Designing a nanobody against a YppF-like protein

The target is a YppF-like protein from Anaerobacillus: MIVKMLIEKYILDKNDKPVNVNQLLDYATLCYVNNQLTIWQYKSLVKELMLRGATKPEFYFEELTPELTLQ

The starting nanobody, numbered sequentially rather than by an antibody scheme: QVQLQESGGGLVQTGGSLRLSCKASGRTSGIRFMAWSRQAPGKQREFVASIFPYYGDTYYSGSVKGRFTVSRDNAKETVYLQMNDLKPEDSAVYYCAAVAGPGADSPHGLPLYWGRGTQVTVSS

Modelled complex:
């Protein structure tokens, strides 16, 4: 599966466009654990999304860092 | 290694509401998102809802969309499933799941970590 097809599926499911590559990586991971993607399709999507700037998760329950930059 | 503990299940009448909780303990590094699934007797486990770490992003199965709301409390390391307008077909064991990584650690496409489940029974 290519990223273009993932975006189309995202839009159909969410009825909205993705605005961040991490939304697409999260969605691809959801599709994979729901058996909608093979391991090979998932690994290919992960590699491509990382190249487009997707990031590894840090800690799920951590606060957003924007408050740490306020003066 | 994360451990998950569900609570809040019980018996409720059709049209009623319940709130499930999933308390996460241990190390949550590498967790990409948290989700709820459910399994009724004689049926396969099915996806219910997921909640992602940033942007307030959520996703729901068609059967619960508009009735169920997933949310989280980061300070308590807890994810919730608010279930409204419950129907008999919602009766199931509800499982919390934590989904990790890019997927290399999930040998059969399953989430890395599951809770023990909590029973929800909706009477007519």
């Amino acid at each position: 599966m290519i990223v273009k097809m993932l975006i189309e599926k995202y839009i159909l499911d969410k009825n909205d466009k993705p605005v961040n590559v991490n939304q697409l990586l999260d969605y691809a991971t959801l599709c994979y654990v729901n058996n909608q993607l093979t391991i090979w399709q998932y690994k290919s999507l992960v590699k491509e999304l990382m190249l487009r700037g997707a990031t590894k998760p840090e800690f799920y329950f951590e606060e957003l860092t924007p408050e740490l930059t306020l003066q | 290694q994360v451990q998950l503990q569900e609570s809040g299940g019980g018996l409720v009448q059709t049209g009623g509401s319940l709130r499930l909780s999933c308390k996460a303990s241990g190390r949550t590094s590498g967790i990409r998102f948290m989700a709820w699934s459910r399994q009724a007797p004689g049926k396969q486990r099915e996806f219910v809802a997921s909640i992602f770490p940033y942007y307030g992003d959520t996703y729901y199965s068609g059967s619960v969309k508009g009735r169920f709301t997933v949310s989280r409390d980061n300070a308590k390391e807890t994810v919730y499933l608010q279930m409204n307008d419950l129907k008999p077909e919602d009766s199931a064991v509800y499982y919390c799941a934590a989904v990790a990584g890019p997927g290399a650690d999930s040998p059969h496409g399953l989430p890395l970590y599951w809770g023990r489940g909590t029973q929800v029974t909706v009477s007519s």

Nothing here is measured in an experiment; structures and binding effects alike are computed predictions.

1. Good or bad for binding: p.Tyr54Arg? Good, the prediction says. In the binder's CDR2, Tyr54 rests against target Leu64. With arginine the pose shifts, and the new side chain forms a salt bridge with target Asp26, hydrogen bonds to Thr55, and lies against Asn22 and Pro57. A long, positive hydrogen bond donor seems well suited to this acidic, polar patch. The variant becomes the template, the design on which further substitutions are made.

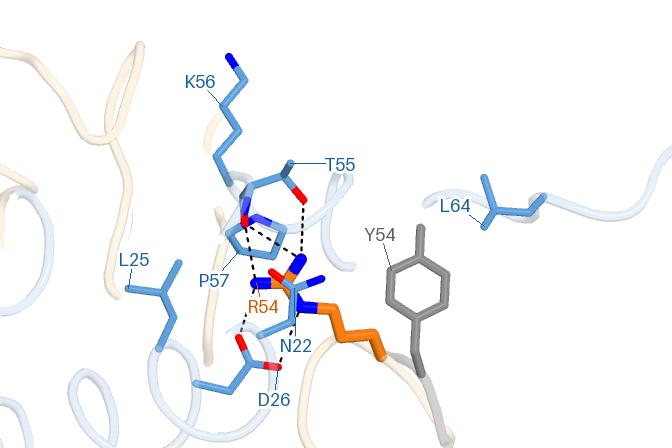
The p.Tyr54Arg site, with the old side chain gray, the new one orange, and target residues including Asn22, Asp26, Thr55 and Leu64 blue. Dashes in these pictures mark polar contacts in a single prediction; the text follows the consensus of the predictions, so the two can differ.

2. Does p.Phe33Thr compromise recognition of the target? Yes, predicted recognition is compromised. Phe33 in CDR1 spans Thr29, Leu30 and Val33 on a target helix, while threonine reaches only Thr29. The small polar side chain probably leaves too much hydrophobic surface uncovered. The template keeps Phe33.

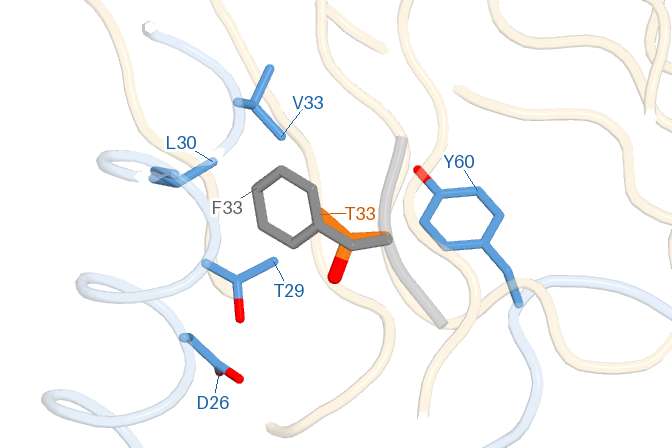
The p.Phe33Thr site beside target Thr29, Leu30 and Val33.

3. Should I expect p.Arg32Asp + p.Arg54Leu + p.Asp57Gln + p.Leu112Val to boost binding? No, expect a steep decline in predicted binding. In the template, binder Arg32 touches target Lys56 and Pro57, binder Arg54 pairs with target Asp26, and binder Leu112 meets target Tyr32 and Val33. The variant cannot be placed reliably, so its contacts are unknown. Losing Arg54's polar network is a plausible cause, but no single substitution can be blamed. All four are discarded.

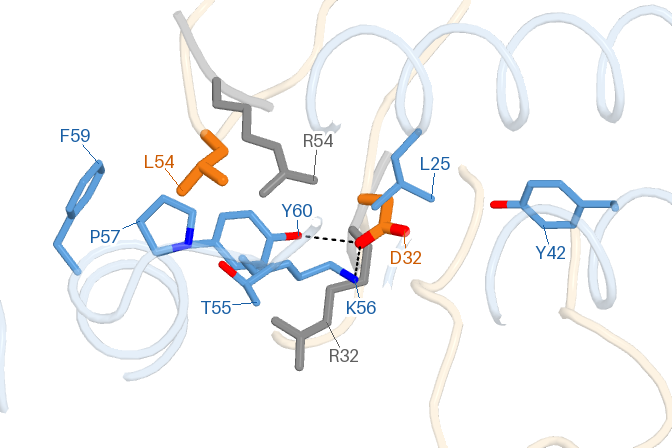
The p.Arg54Leu and p.Arg32Asp sites, with target residues including Thr55, Lys56 and Pro57.

4. What's the effect of p.Ala35Val + p.Phe52Tyr + p.Pro53Val + p.Leu112Ile on binding to the target? Negative, as modelled. In a shifted pose, binder Val35 reaches target Leu30, binder Tyr52 hydrogen bonds to target Asp26, and binder Ile112 adds target Thr29. However, position 52 lets go of target Leu30, and Val53 keeps none of proline's contacts with target Asp26, Pro57 and Tyr60. Binder Ile31 and Met34 also stop packing against Tyr60. These losses may outweigh the gains, and the template stands.

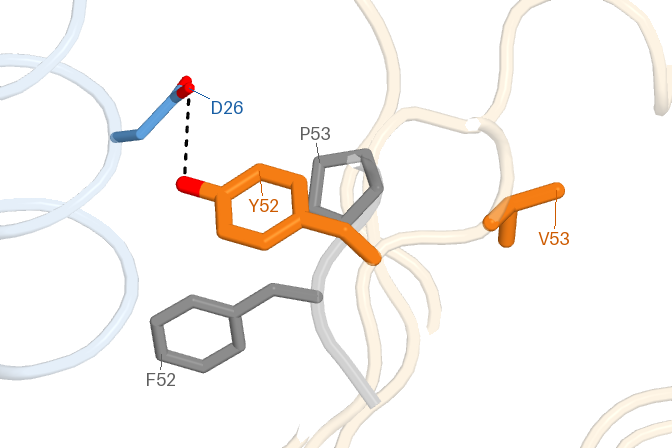
The p.Phe52Tyr and p.Pro53Val sites near target Asp26, with the old binder laid onto the new pose.

5. Good or bad for binding: p.Phe33Val? Very bad, by prediction. Phenylalanine covers target Thr29, Leu30 and Val33, whereas the valine variant has no trustworthy placement. Since threonine also falls short, the site seems to need phenylalanine's reach and flat ring, beyond simple hydrophobicity. The contacts do not explain why valine fares worse than threonine. Phe33 stays.

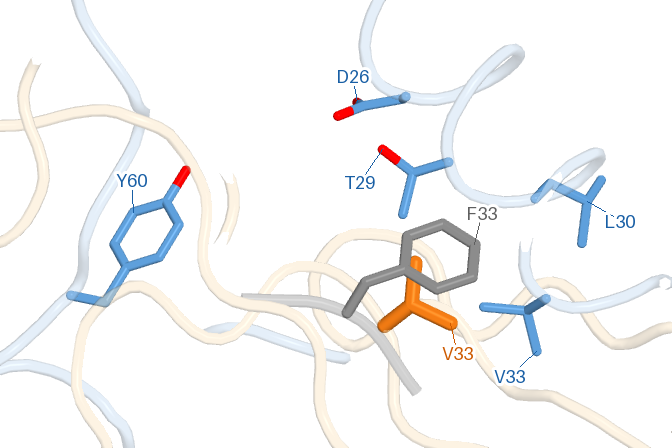
The p.Phe33Val site, with target Thr29, Leu30 and Val33.

6. Does p.Asp57Glu compromise recognition of the target? No, predicted recognition improves. Asp57 in CDR2 only grazes target Gln23. Glutamate carries the same charge one methylene farther out, which apparently lets it form a salt bridge with target Lys14 and a hydrogen bond with Tyr10. Binder Phe52 also gains contact with target Tyr27. Glu57 joins the template.

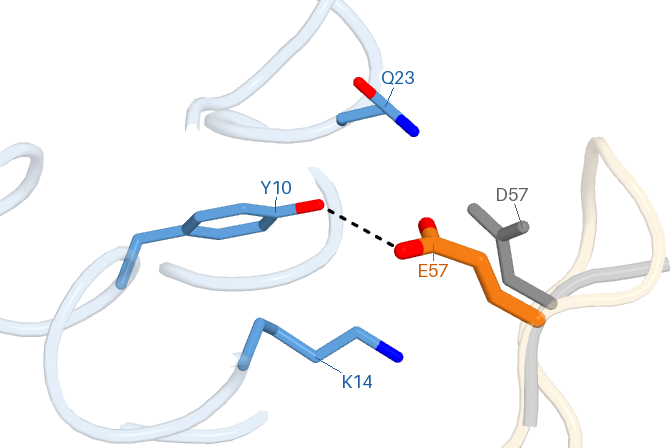
The p.Asp57Glu site beside target Tyr10, Lys14 and Gln23.

7. Should I expect p.Ser29Glu + p.Arg32Ile + p.Phe33Trp + p.Pro53Val to boost binding? No, the computation points to a large decline. With no dependable pose, there are no new contacts to read. The variant replaces both the binder's Phe33, which covers target Leu30 and Val33, and its Pro53, which meets target Asp26, Pro57 and Tyr60. Either could matter, but the four effects cannot be separated. The template is unchanged.

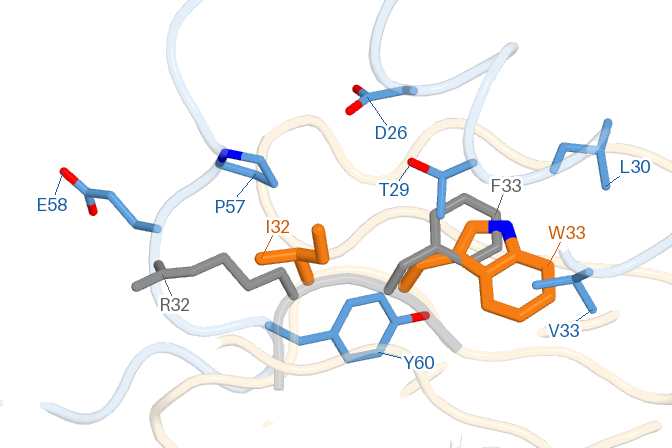
The p.Phe33Trp and p.Arg32Ile sites laid onto the earlier pose, with target residues including Leu30, Val33 and Pro57.

8. What's the effect of p.Arg32Ile + p.Tyr59Phe + p.Ala104Pro + p.His108Trp on binding? Positive, according to the prediction. In CDR3, His108 merely brushes target Trp40, while tryptophan lies across target Tyr42, Lys43, Val46 and Lys47. Binder Phe59 keeps tyrosine's contacts with target Lys14, Tyr27 and Leu30 and adds Tyr10. Binder Ile32 gives up a hydrogen bond to the backbone of target Pro57 but touches both that residue and target Phe59. Binder Pro104, like the alanine before it, makes no lasting contact. Burying more nonpolar surface may explain the gain, though the credit belongs to the group. All four enter the template.

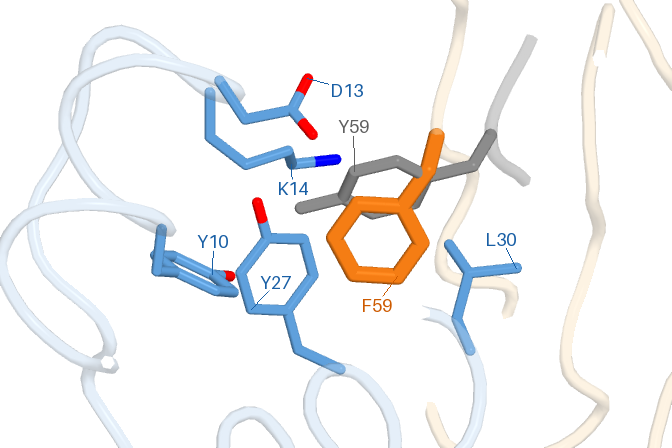
The p.Tyr59Phe site among target Tyr10, Lys14, Tyr27 and Leu30.

9. Good or bad for binding: p.Gly56Gln? Neither good nor bad, as computed. Neither residue at this CDR2 position holds a stable contact with the target. A few hydrogen bonds change elsewhere, with little apparent net effect. The template retains Gly56.

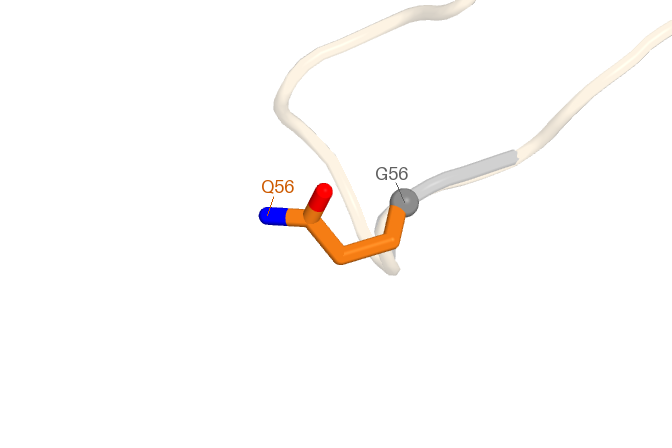
The p.Gly56Gln site, with no target residue close enough to be drawn.

10. Does p.Gly30Ala compromise recognition of the target? Yes, predicted recognition is severely compromised. Glycine and alanine both just skim target Phe59, so direct contact explains little. However, binder Thr28 and Ile31 lose their packing against target Phe61. Glycine may allow a CDR1 backbone shape that other residues resist. Gly30 stays.

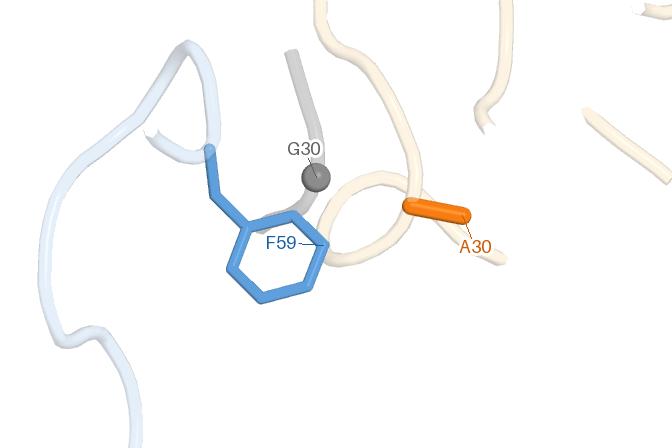
The p.Gly30Ala site near target Phe59.

11. Should I expect p.Phe52Asn to boost binding? No, a decline is predicted. Binder Phe52 lies against target Asp26 and Leu30, and asparagine keeps only Asp26. Binder Thr28 and Ile31 also slip off target Phe61. A small amide is probably a poor substitute for a ring beside leucine, and the template keeps Phe52.

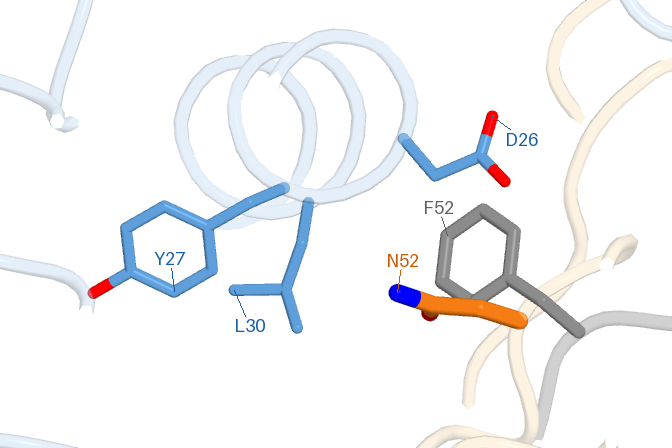
The p.Phe52Asn site beside target Asp26, Tyr27 and Leu30.

12. What's the effect of p.Gly30Lys + p.Ile31Val + p.Ser50Ile + p.Glu57Gly on binding? Negative, and strongly so in the prediction. Binder Lys30 and Ile50 make fuller contact with target Phe59 and Leu30, respectively, and binder Val31 preserves isoleucine's contacts. But Gly57 loses glutamate's links to target Tyr10, Lys14 and Gln23. That loss and the replacement of binder Gly30 are reasonable suspects, though neither is isolated here. None of the four is kept.

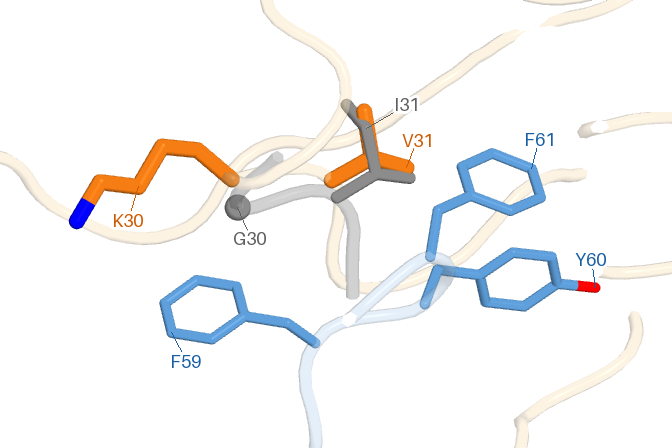
The p.Ile31Val and p.Gly30Lys sites beside target Phe59, Tyr60 and Phe61.

13. Good or bad for binding: p.Arg54Gly? Very bad, in the model. Binder Arg54 forms a salt bridge with target Asp26 and hydrogen bonds to Thr55 and the backbone of Lys56. Glycine offers only a backbone hydrogen bond to target Glu58. This suggests that arginine's own interactions matter, and that its earlier benefit goes beyond removing tyrosine's bulk. Arg54 stays.

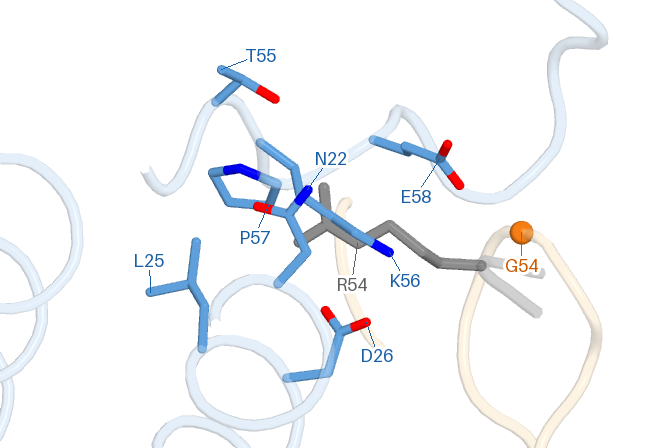
The p.Arg54Gly site, with target Asp26, Thr55, Lys56 and Glu58.

14. Does p.Phe52Lys compromise recognition of the target? Yes, modelled recognition suffers greatly. Lysine gains a salt bridge with target Asp26 but abandons Leu30. The pose shifts, binder Tyr55 loses target Asn20, and binder Arg54 loses its hydrogen bond to target Lys56. As with asparagine, giving up the nonpolar ring appears costly, even with a new charge pair in return. Phe52 remains.

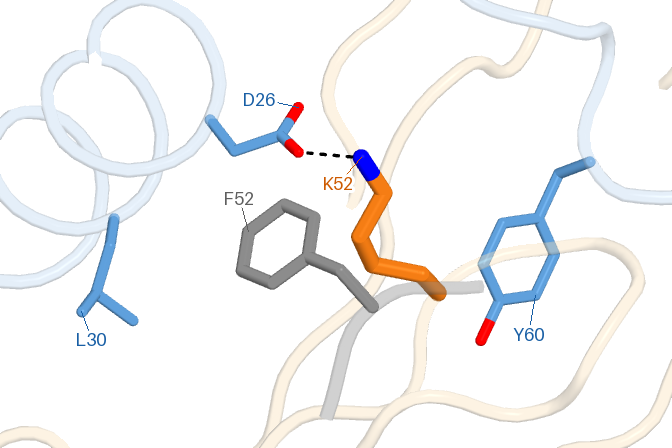
The p.Phe52Lys site, with target Asp26, Leu30 and Tyr60.

15. Should I expect p.Ser29Thr to boost binding? Yes, the prediction makes a boost likely. Neither side chain at this CDR1 position consistently touches the target. Elsewhere, binder Pro53 gains contact with target Phe59, and binder Asn74 loses a hydrogen bond to target Tyr60. The contacts offer no clear explanation, although threonine's branched side chain might steady the loop. The template takes on Thr29.

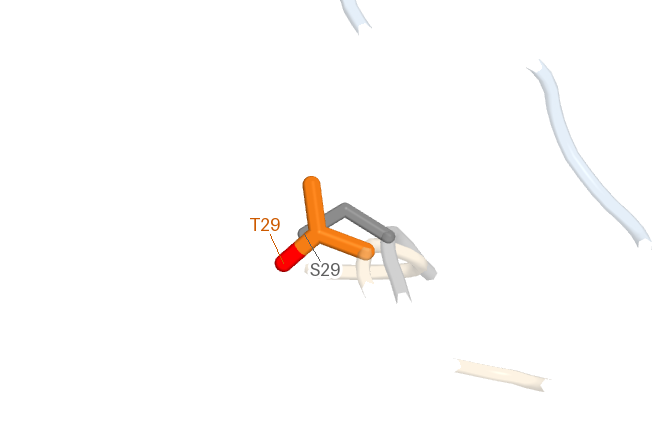
The p.Ser29Thr site, with no target residue near enough to show.

16. What's the effect of p.Ile51Pro on binding to the target? Negative, as computed. Binder Ile51 nestles against target Tyr60, whereas proline makes only a backbone hydrogen bond to it. The pose moves, and binder Thr28 and Ile31 lose target Phe61. Proline's constrained ring may distort the start of CDR2. Ile51 stays.

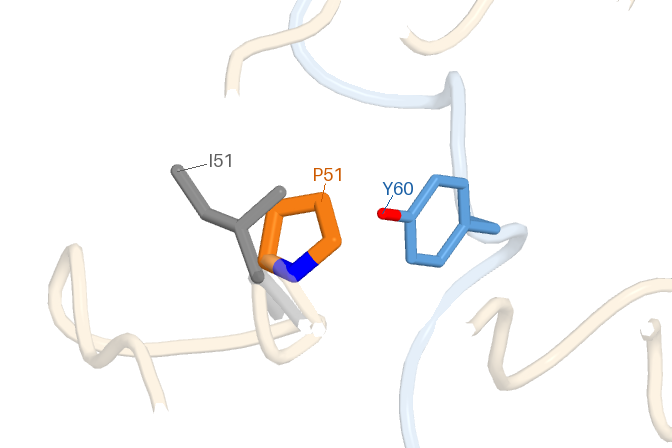
The p.Ile51Pro site beside target Tyr60.

17. Good or bad for binding: p.Phe59Tyr? Very bad, the prediction says. Restoring tyrosine at binder position 59 preserves contact with target Lys14 and Leu30 but loses Tyr10 and Tyr27. Binder Glu57 also stops packing against Tyr10. This reversal isolates one substitution from variant 8 and suggests that the extra hydroxyl fits poorly among these aromatic neighbors. The template keeps Phe59.

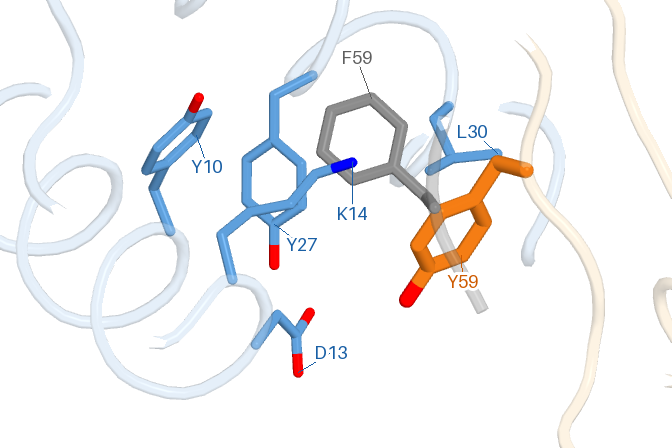
The p.Phe59Tyr site among target Tyr10, Lys14, Tyr27 and Leu30.

The best design overall is variant 15, which carries p.Ser29Thr + p.Arg32Ile + p.Tyr54Arg + p.Asp57Glu + p.Tyr59Phe + p.Ala104Pro + p.His108Trp. Its predicted binding is far better than the starting nanobody's, and its interface is modelled with confidence.

Its sequence is: QVQLQESGGGLVQTGGSLRLSCKASGRTTGIIFMAWSRQAPGKQREFVASIFPRYGETFYSGSVKGRFTVSRDNAKETVYLQMNDLKPEDSAVYYCAAVAGPGPDSPWGLPLYWGRGTQVTVSS

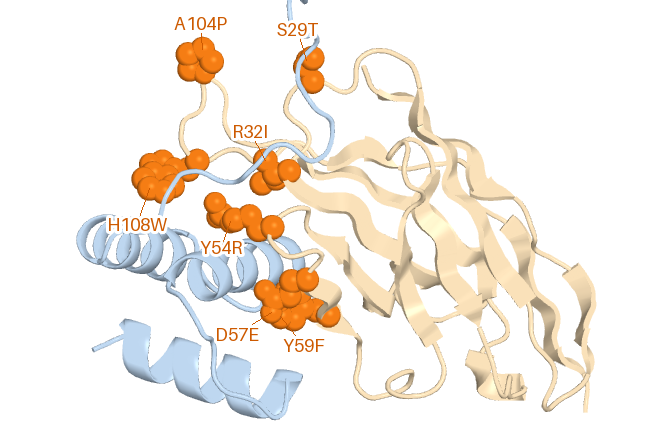
The whole final complex, with the target pale blue, the binder pale orange, and side chains that differ from the start as orange spheres.

So what does this target want from a binder? The predictions favor aromatic, nonpolar cover for its helices. The binder's Phe33, Phe52 and Phe59 all converge on target Leu30, and every replacement tried for one of them alone lowers predicted binding. Binder Trp108 extends the cover to target Tyr42, Lys43 and Val46, although its contribution is never tested separately. On the target's loop, Tyr60 and Phe61 sit against a largely hydrophobic cluster that includes binder Ile31, Met34, Ile51 and Pro53.

The predictions also favor two long, charged binder side chains: Arg54 for target Asp26 and the backbone around Thr55, and Glu57 for target Lys14 and Tyr10. In CDR1 they prefer threonine at 29 and glycine at 30, perhaps for loop shape. They argue against shrinking the phenylalanines or making them polar, stripping away Arg54's side chain, putting proline at binder position 51, or trading the ring at 52 for a salt bridge.